Scientist: The site's most distinctive residue is a proline, the last of three in a row near the end of the target chain. The target is methylmalonyl-CoA epimerase from Pseudomonadota: MQICVVTRDLYRMLEQFTRIGVGPWRIYTFDQNTVRDQSFRGERRPHSHRLALAWSGTTFWEVIQPLHGDTIYTEWLERHGEGIQHVAQTCGALTFDERIREFGRRGYSVTQSGNFEGKVRFAYVDTEDTTGFAIELIDFPDGYDMPEPEEWYPAPPPK

The starting design is a 93-residue minibinder: SEEEEKEEEAKEAMEILEKIFKKYSAREANSKILDRVFGDNEKLVSYFKAFTNSQIKPSDDYQIRVYLFLFRKLSKEERKKALKILKEILEEN

This is the structural model for those sequences.
């Protein structure tokens, strides 16, 4: 959850990352069934996207292709095209709600939020104008493991 | 059958690769194998790099398993050539 690139063509982007030595990729589809409490710019709105995750050393990469609904990903693609849309942070010593309030005191608002499987709360804050990208705040429970992916690209790592 | 032949070839390649990694450091082994067995195939070389870069310090066993994955993607003629080259790497001074 370190760096996220948004794209309109997931597999083309994964091919490019794999060519430069980043992969293999776990692939998922997130929608209103897997992400509870989907919110976009203050309104409860369903949306869906495909995403891919890969470790490269200590760096954690994410690639997101939006599918349905308006999101900060579709807004980014319209304004900027493909690129790094957000960087993730964990809560550190504070609770998720305390971190959100701290951002609020600094003048940053939540633009999009959800709760993956009812277990992992996340929120995006509007830091683009000051840092050049959004910040995603993620609240991982201790020992959290992602579910098995729907697909690997280009293939699952050998056992 | 052809699938049985491929799996027999893969078992042979595994045994040779294990010996290569005992004879050489991982760095030396990878240099020889990537250059001489897979060097003309940029896609397979990139797969090796992606799969091994996904780990901070990949074990020799993991690297051998990645090479076997790549070996299985080769054509029949390429697999025979790969085995010959692997034997040469193992046997050279």
């Amino acid at each position: 959850m370190q760096i996220c690139v948004v794209t309109r063509d997931l597999y083309r982007m994964l091919e490019q990352f794999t060519r430069i030595g980043v992969g293999p990729w776990r692939i998922y589809t997130f929608d209103q069934n897997t992400v509870r409490d989907q919110s976009f710019r203050g309104e409860r709105r369903p949306h869906s996207h495909r995403l891919a995750l890969a470790w490269s050393g200590t760096t954690f990469w994410e690639v997101i292709q939006p599918l349905h609904g308006d999101t900060i990903y579709t807004e980014w693609l319209e304004r900027h095209g493909e690129g790094i849309q957000h960087v993730a942070q964990t809560c550190g010593a504070l609770t998720f709600d305390e971190r959100i309030r701290e951002f609020g005191r600094r003048g940053y608002s939540v633009t999009q939020s959800g709760n993956f499987e009812g277990k992992v709360r996340f929120a995006y804050v509007d830091t683009e104008d000051t840092t050049g990208f959004a910040i995603e705040l993620i609240d991982f429970p201790d020992g959290y493991d992602m579910p098995e992916p729907e697909e690997w690209y280009p293939a699952p790592p050998p056992k | 059958s052809e699938e049985e032949e491929k799996e027999e070839e893969a078992k042979e390649a595994m045994e040779i690769l294990e010996k290569i990694f005992k004879k050489y450091s991982a760095r030396e082994a990878n240099s020889k194998i990537l250059d001489r067995v897979f060097g003309d195939n940029e896609k397979l070389v990139s797969y090796f790099k992606a799969f091994t870069n996904s780990q901070i310090k990949p074990s020799d066993d993991y690297q051998i398993r990645v090479y076997l994955f790549l070996f299985r993607k080769l054509s029949k003629e390429e697999r025979k050539k790969a085995l010959k080259i692997l034997k040469e790497i193992l046997e050279e001074n």

Colleague: All structures and binding effects here come from computation, with none measured in a laboratory. That proline is target P158. The binder's third and fourth helices lie against this tail and the target's stretch from T18 to P24.

Scientist: What does the binder mutation A50N do?

Colleague: Predicted affinity falls, so it is dropped. A50 rests on target G21, V22 and G23, whereas this candidate cannot be placed reliably. Glycines expose the backbone, probably leaving little room for asparagine.

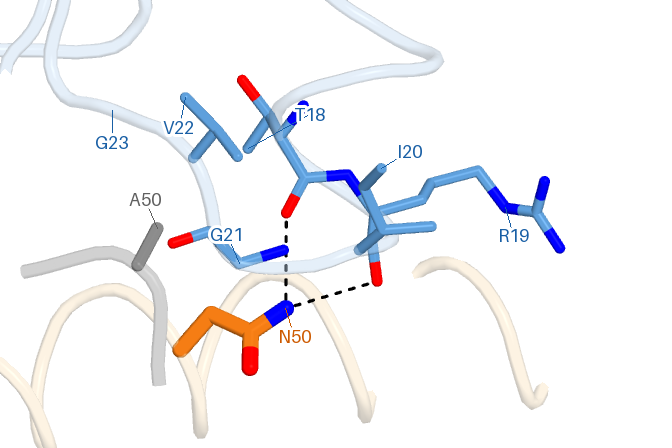
A50N near target T18 to G23, with the old side chain gray, the new one orange and target residues blue. Only one of the repeated predictions is pictured each time, with dashes for its possible hydrogen bonds; the text counts only contacts that most of the models share.

Scientist: And A50G?

Colleague: It also underperforms in silico and is set aside. Its position on the target is uncertain, but removing the methyl group plausibly costs both packing and helix stability.

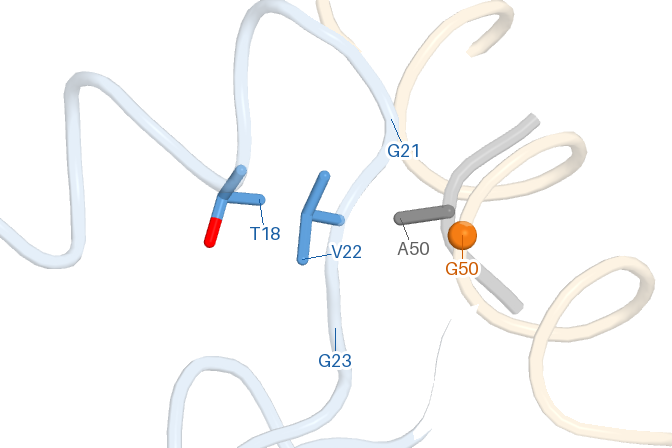
A50G beside target T18, G21, V22 and G23.

Scientist: How about N53V+V66Q+F69M?

Colleague: The combination is computed to be unfavorable and is not kept. Originally, N53 hydrogen-bonds to the backbones of target G21 and G57, V66 touches target P158, and F69 meets target A155. With no dependable model of the new complex, no single mutation can be blamed.

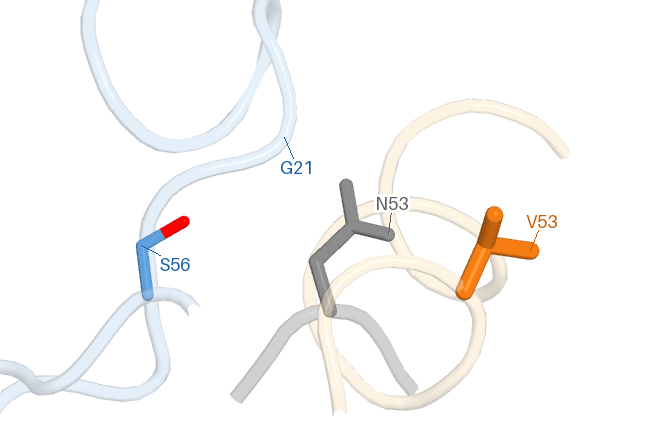
N53V overlaid on the earlier pose, near target G21 and S56.

Scientist: What about A50S+Y62E+R65E?

Colleague: Predicted affinity is lower, so the starting design stays. Y62 and R65 both lean on target P158, and R65 also hydrogen-bonds to the backbone of target K159. Glutamates may suit the proline ring and the chain's acidic end poorly, though the binding mode is unresolved and A50S could contribute.

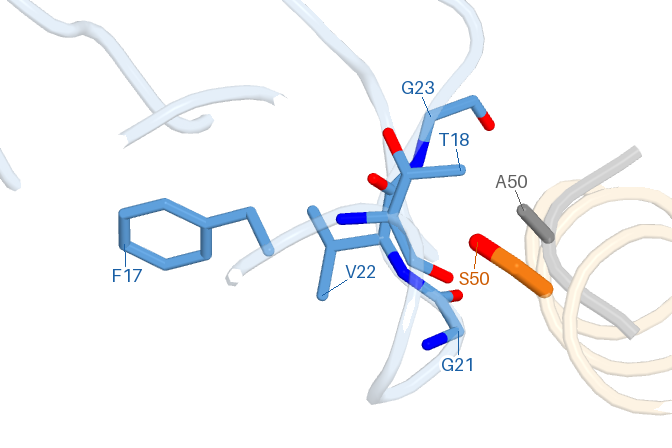
A50S overlaid on the earlier pose, near target F17, T18 and G21 to G23.

Scientist: What happens with F51Y?

Colleague: Predicted affinity rises, and this becomes the working design. Tyrosine keeps the ring contacts with target P24, P154 and P158, adds P157, and hydrogen-bonds to the A155 backbone. It seems to suit both the prolines and the polar backbone between them. Elsewhere, binder K43 and S46 gain contacts with target R19, and binder Y47 hydrogen-bonds to target E15, while binder N53 loses its bond to target G21.

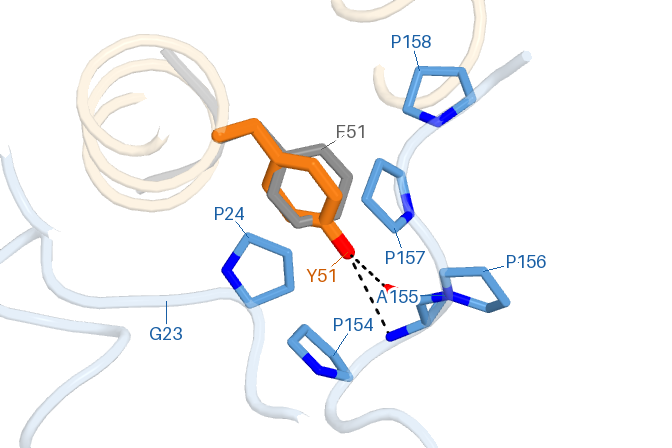
F51Y among target G23, P24 and P154 to P158.

Scientist: And I56V, in the binder's loop?

Colleague: It is predicted to be tolerated, without gain, so I56 stays. Neither side chain touches the target consistently in this background, which may be why shortening it matters little.

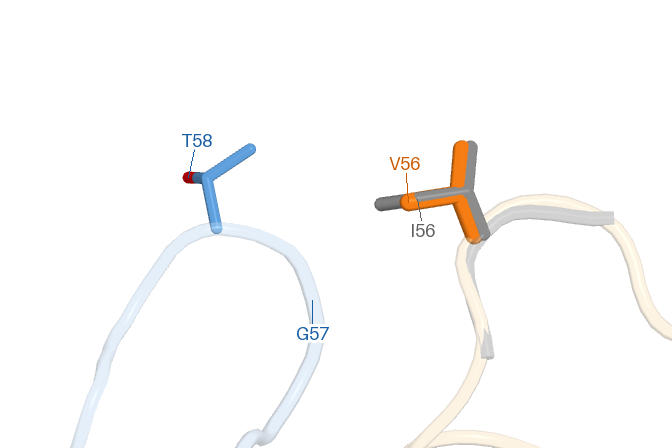
I56V near target G57 and T58.

Scientist: What comes of Y47F+Y51I+Y62F?

Colleague: It is predicted to be severely damaging and is discarded. The mutations remove the hydroxyls that bond to target E15 and A155, along with the ring at binder position 51. Those are plausible costs, but the candidate has no trustworthy placement and the effects cannot be separated.

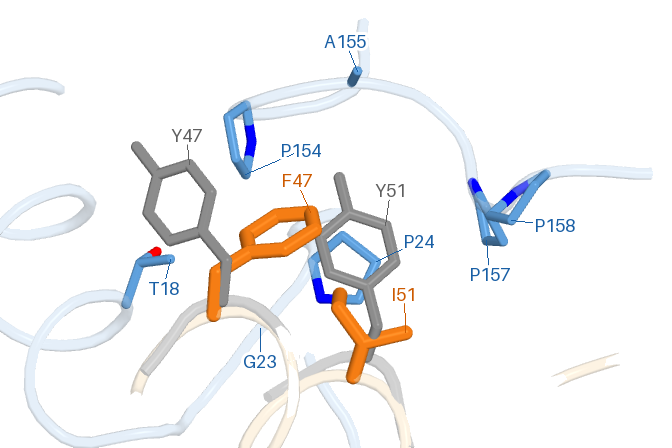
Y51I and Y47F overlaid on the earlier pose, near target T18, P24, P154, A155 and P158.

Scientist: And S46N+S54P+V66W?

Colleague: Predicted affinity falls sharply, leaving the working design unchanged. Beforehand, S46 contacts target R19, S54 grazes target G23, P24 and W55, and V66 meets target P158. The new arrangement is unclear. Proline could distort the helix, or either larger residue could crowd the interface.

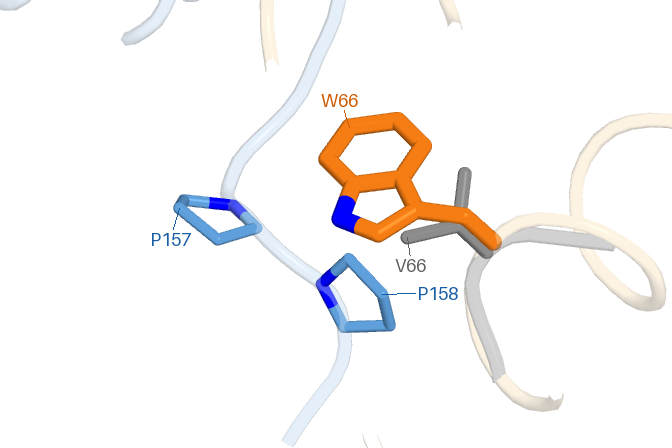
V66W overlaid on the earlier pose, beside target P157 and P158.

Scientist: What does S46G do?

Colleague: It strongly outperforms in silico and becomes the working design. Serine's packing and hydrogen bond with target R19 disappear, and glycine only skims target T18, R19 and G21. Meanwhile, binder Y47 gains packing against target E15. Perhaps the helices settle together better without the side chain, though the contacts alone do not explain so large a gain.

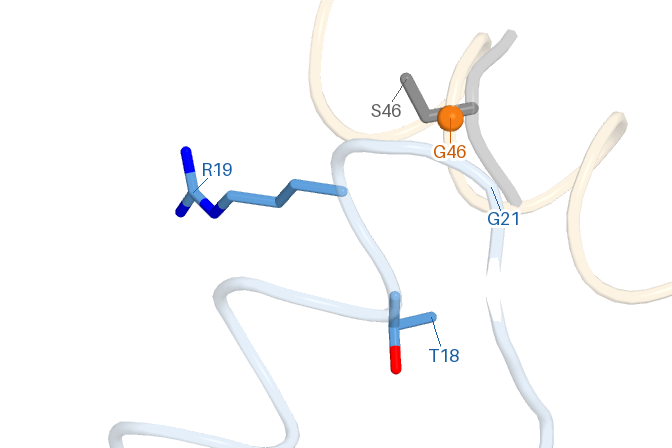
S46G facing target T18, R19 and G21.

Scientist: How does Y47R fare?

Colleague: Predicted affinity is lower, so tyrosine stays. Arginine forms a salt bridge with target E15 and still touches target T18 and P154. Binder N53 regains its bond to target G21, but packing against target E15 is lost, as is binder K43's against target R19. A rigid ring may fit here better than a flexible charged chain.

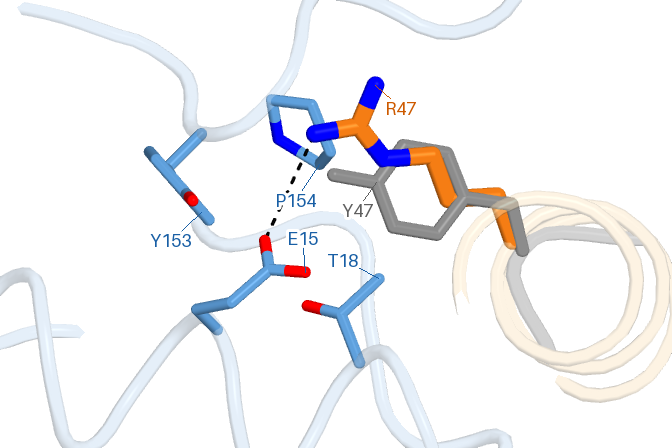
Y47R among target E15, T18, Y153 and P154.

Scientist: What about K49Y?

Colleague: Predicted affinity is essentially unchanged, and it is not adopted. Lysine and tyrosine alike only brush target G21, suggesting a peripheral position.

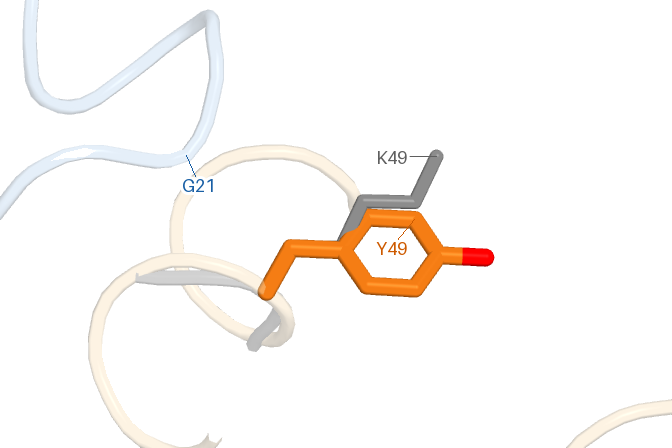
K49Y near target G21.

Scientist: And A50F?

Colleague: That is computed to be highly unfavorable and is rejected. No reliable complex emerges. A ring probably cannot fit where alanine meets target G21 to G23.

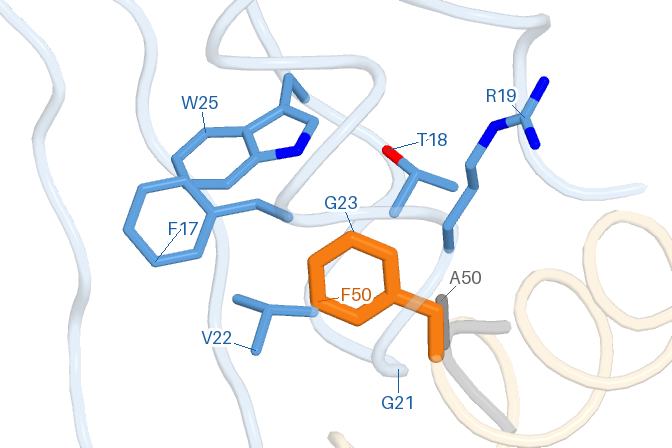
A50F overlaid on the earlier pose, near target F17 to R19, G21 to G23 and W25.

Scientist: What does A50G do in the present working design?

Colleague: Predicted affinity drops steeply, so alanine remains. Close packing on target G21 to G23 fades to glancing contact. Since asparagine, phenylalanine and glycine all underperform in silico, this spot appears sized for a methyl group.

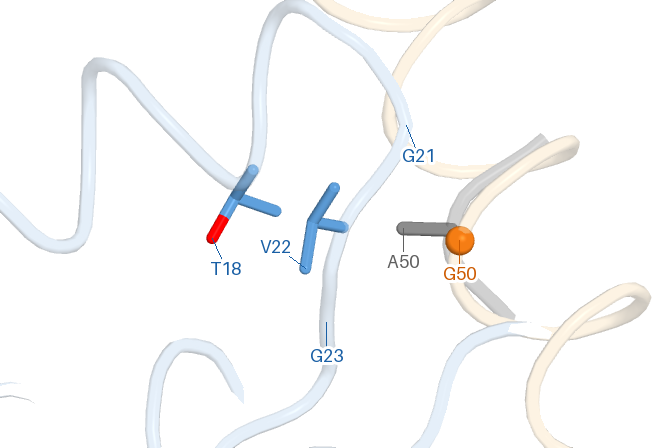
A50G opposite target T18 and G21 to G23.

Scientist: How about K49Y+N53R+F69Y?

Colleague: The set is predicted to be advantageous and becomes the working design. Y49 still only brushes target G21, R53 keeps the backbone-to-backbone bond with target G57, and Y69 still rests on target A155. Binder R65 adds a hydrogen bond to the target's P158 backbone. K49Y alone is neutral, hinting at the other mutations or their combination, but the contacts give no clear cause.

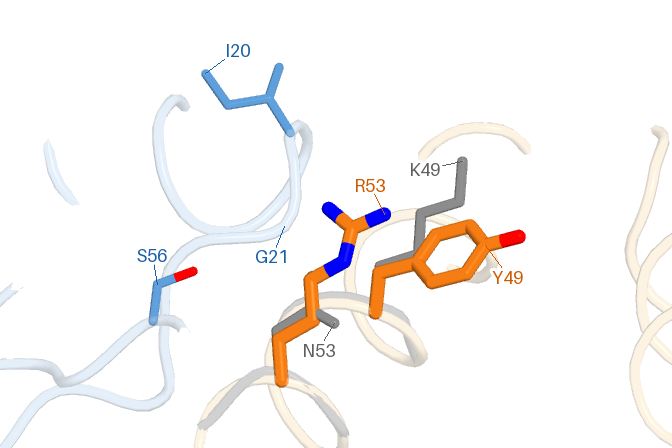
N53R and K49Y near target I20, G21 and S56.

Scientist: And K43Y+Y49H+Y69D?

Colleague: It underperforms badly in silico and is dropped. Y43 spreads over target E15, T18 and R19, H49 remains peripheral, and binder R53 gains a bond to target S56. However, D69 leaves target A155, binder Y47 loses hold of target E15, and binder R65 loses its bond to target P158. Y43 may displace its neighbor, or the missing ring at 69 may matter more.

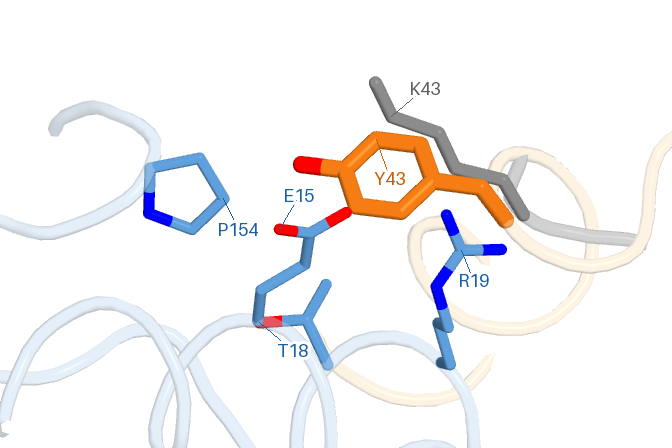
K43Y beside target E15, T18, R19 and P154.

Scientist: What happens with K43R+Y51F+S54R?

Colleague: Predicted affinity is far lower, so none is kept. R43 gains a salt bridge to target E15 but stays near positive R19. R54 reaches target P24 and P157, close to another positive residue, target R26. F51 packs on the prolines without bonding to target A155, and binder R65's bond to target P158 disappears. Losing the hydroxyl fits the F51Y result, though repulsion could contribute.

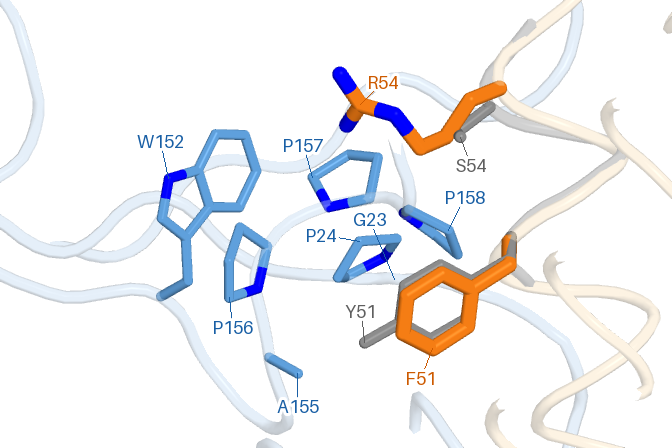
Y51F and S54R near target G23, P24, W152 and A155 to P158.

Scientist: What about K43D?

Colleague: It is computed to be unfavorable, and lysine stays. Aspartate replaces the like-charge pairing at target R19 with a salt bridge, and binder Y47 also reaches that arginine, while binder R65's bond to target P158 is lost. Nearby target E15 might repel the acid, but the contacts do not settle this.

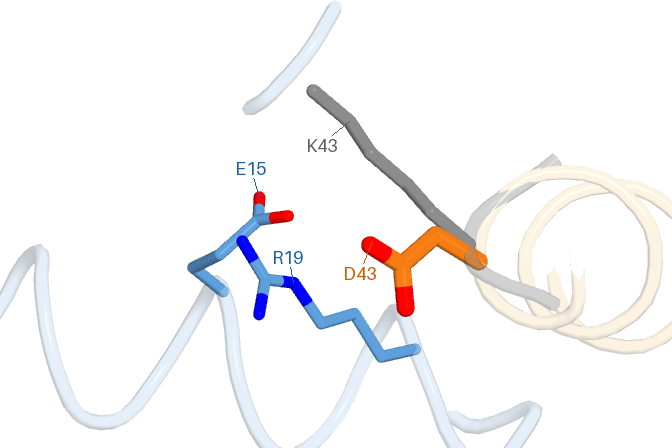
K43D near target E15 and R19.

Scientist: And K43H?

Colleague: Predicted affinity holds level, so the working design stands. Histidine packs on target R19 without the like-charge pairing, suggesting that repulsion costs little. Binder R65's bond to target P158 is lost here too, so that bond alone probably does not explain the earlier losses.

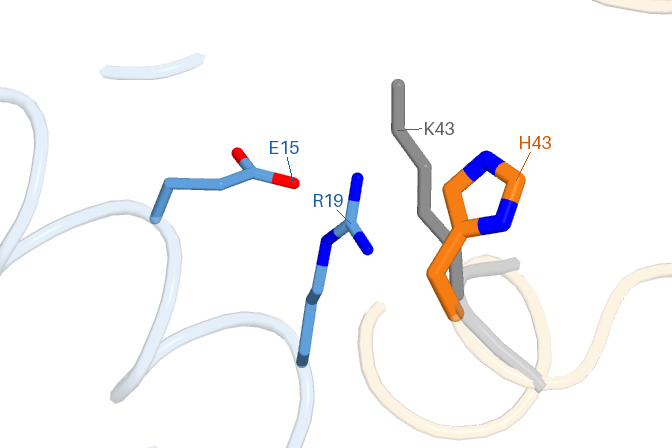
K43H near target E15 and R19.

Scientist: Which design is best overall?

Colleague: The one carrying S46G+K49Y+F51Y+N53R+F69Y, with a confidently modeled interface and far higher predicted affinity than the start: SEEEEKEEEAKEAMEILEKIFKKYSAREANSKILDRVFGDNEKLVGYFYAYTRSQIKPSDDYQIRVYLYLFRKLSKEERKKALKILKEILEEN

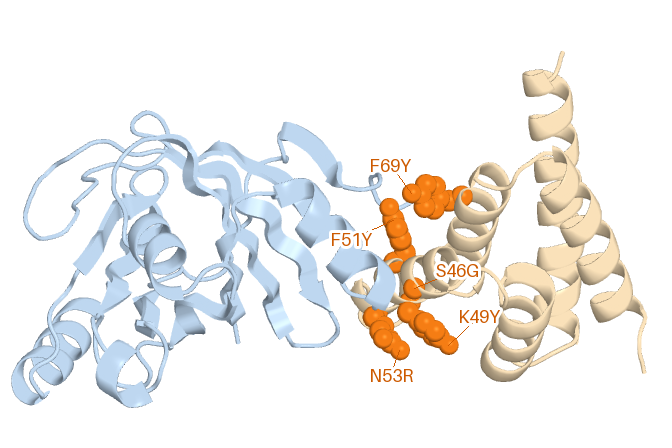
The final complex, with the target pale blue, the binder pale orange and side chains that differ from the start as orange spheres.

Scientist: So what does this target want from a binder?

Colleague: The predictions favor a closely fitting helix, with glycine at binder position 46 and alanine at 50, facing the target's T18 to G23 stretch. They favor tyrosine at 47, against target E15, T18 and P154, and at 51, where the ring meets the target's prolines and the hydroxyl bonds to its A155 backbone. Binder Y62, R65, V66 and Y69 cradle the tail and R53 bonds to target G57 through its backbone, though their individual worth is unresolved. Binder positions 49 and 56 look more forgiving. The predictions argue against enlarging or removing the side chain at 50, losing the hydroxyl at 51, and chasing salt bridges with arginine at 47 or aspartate at 43.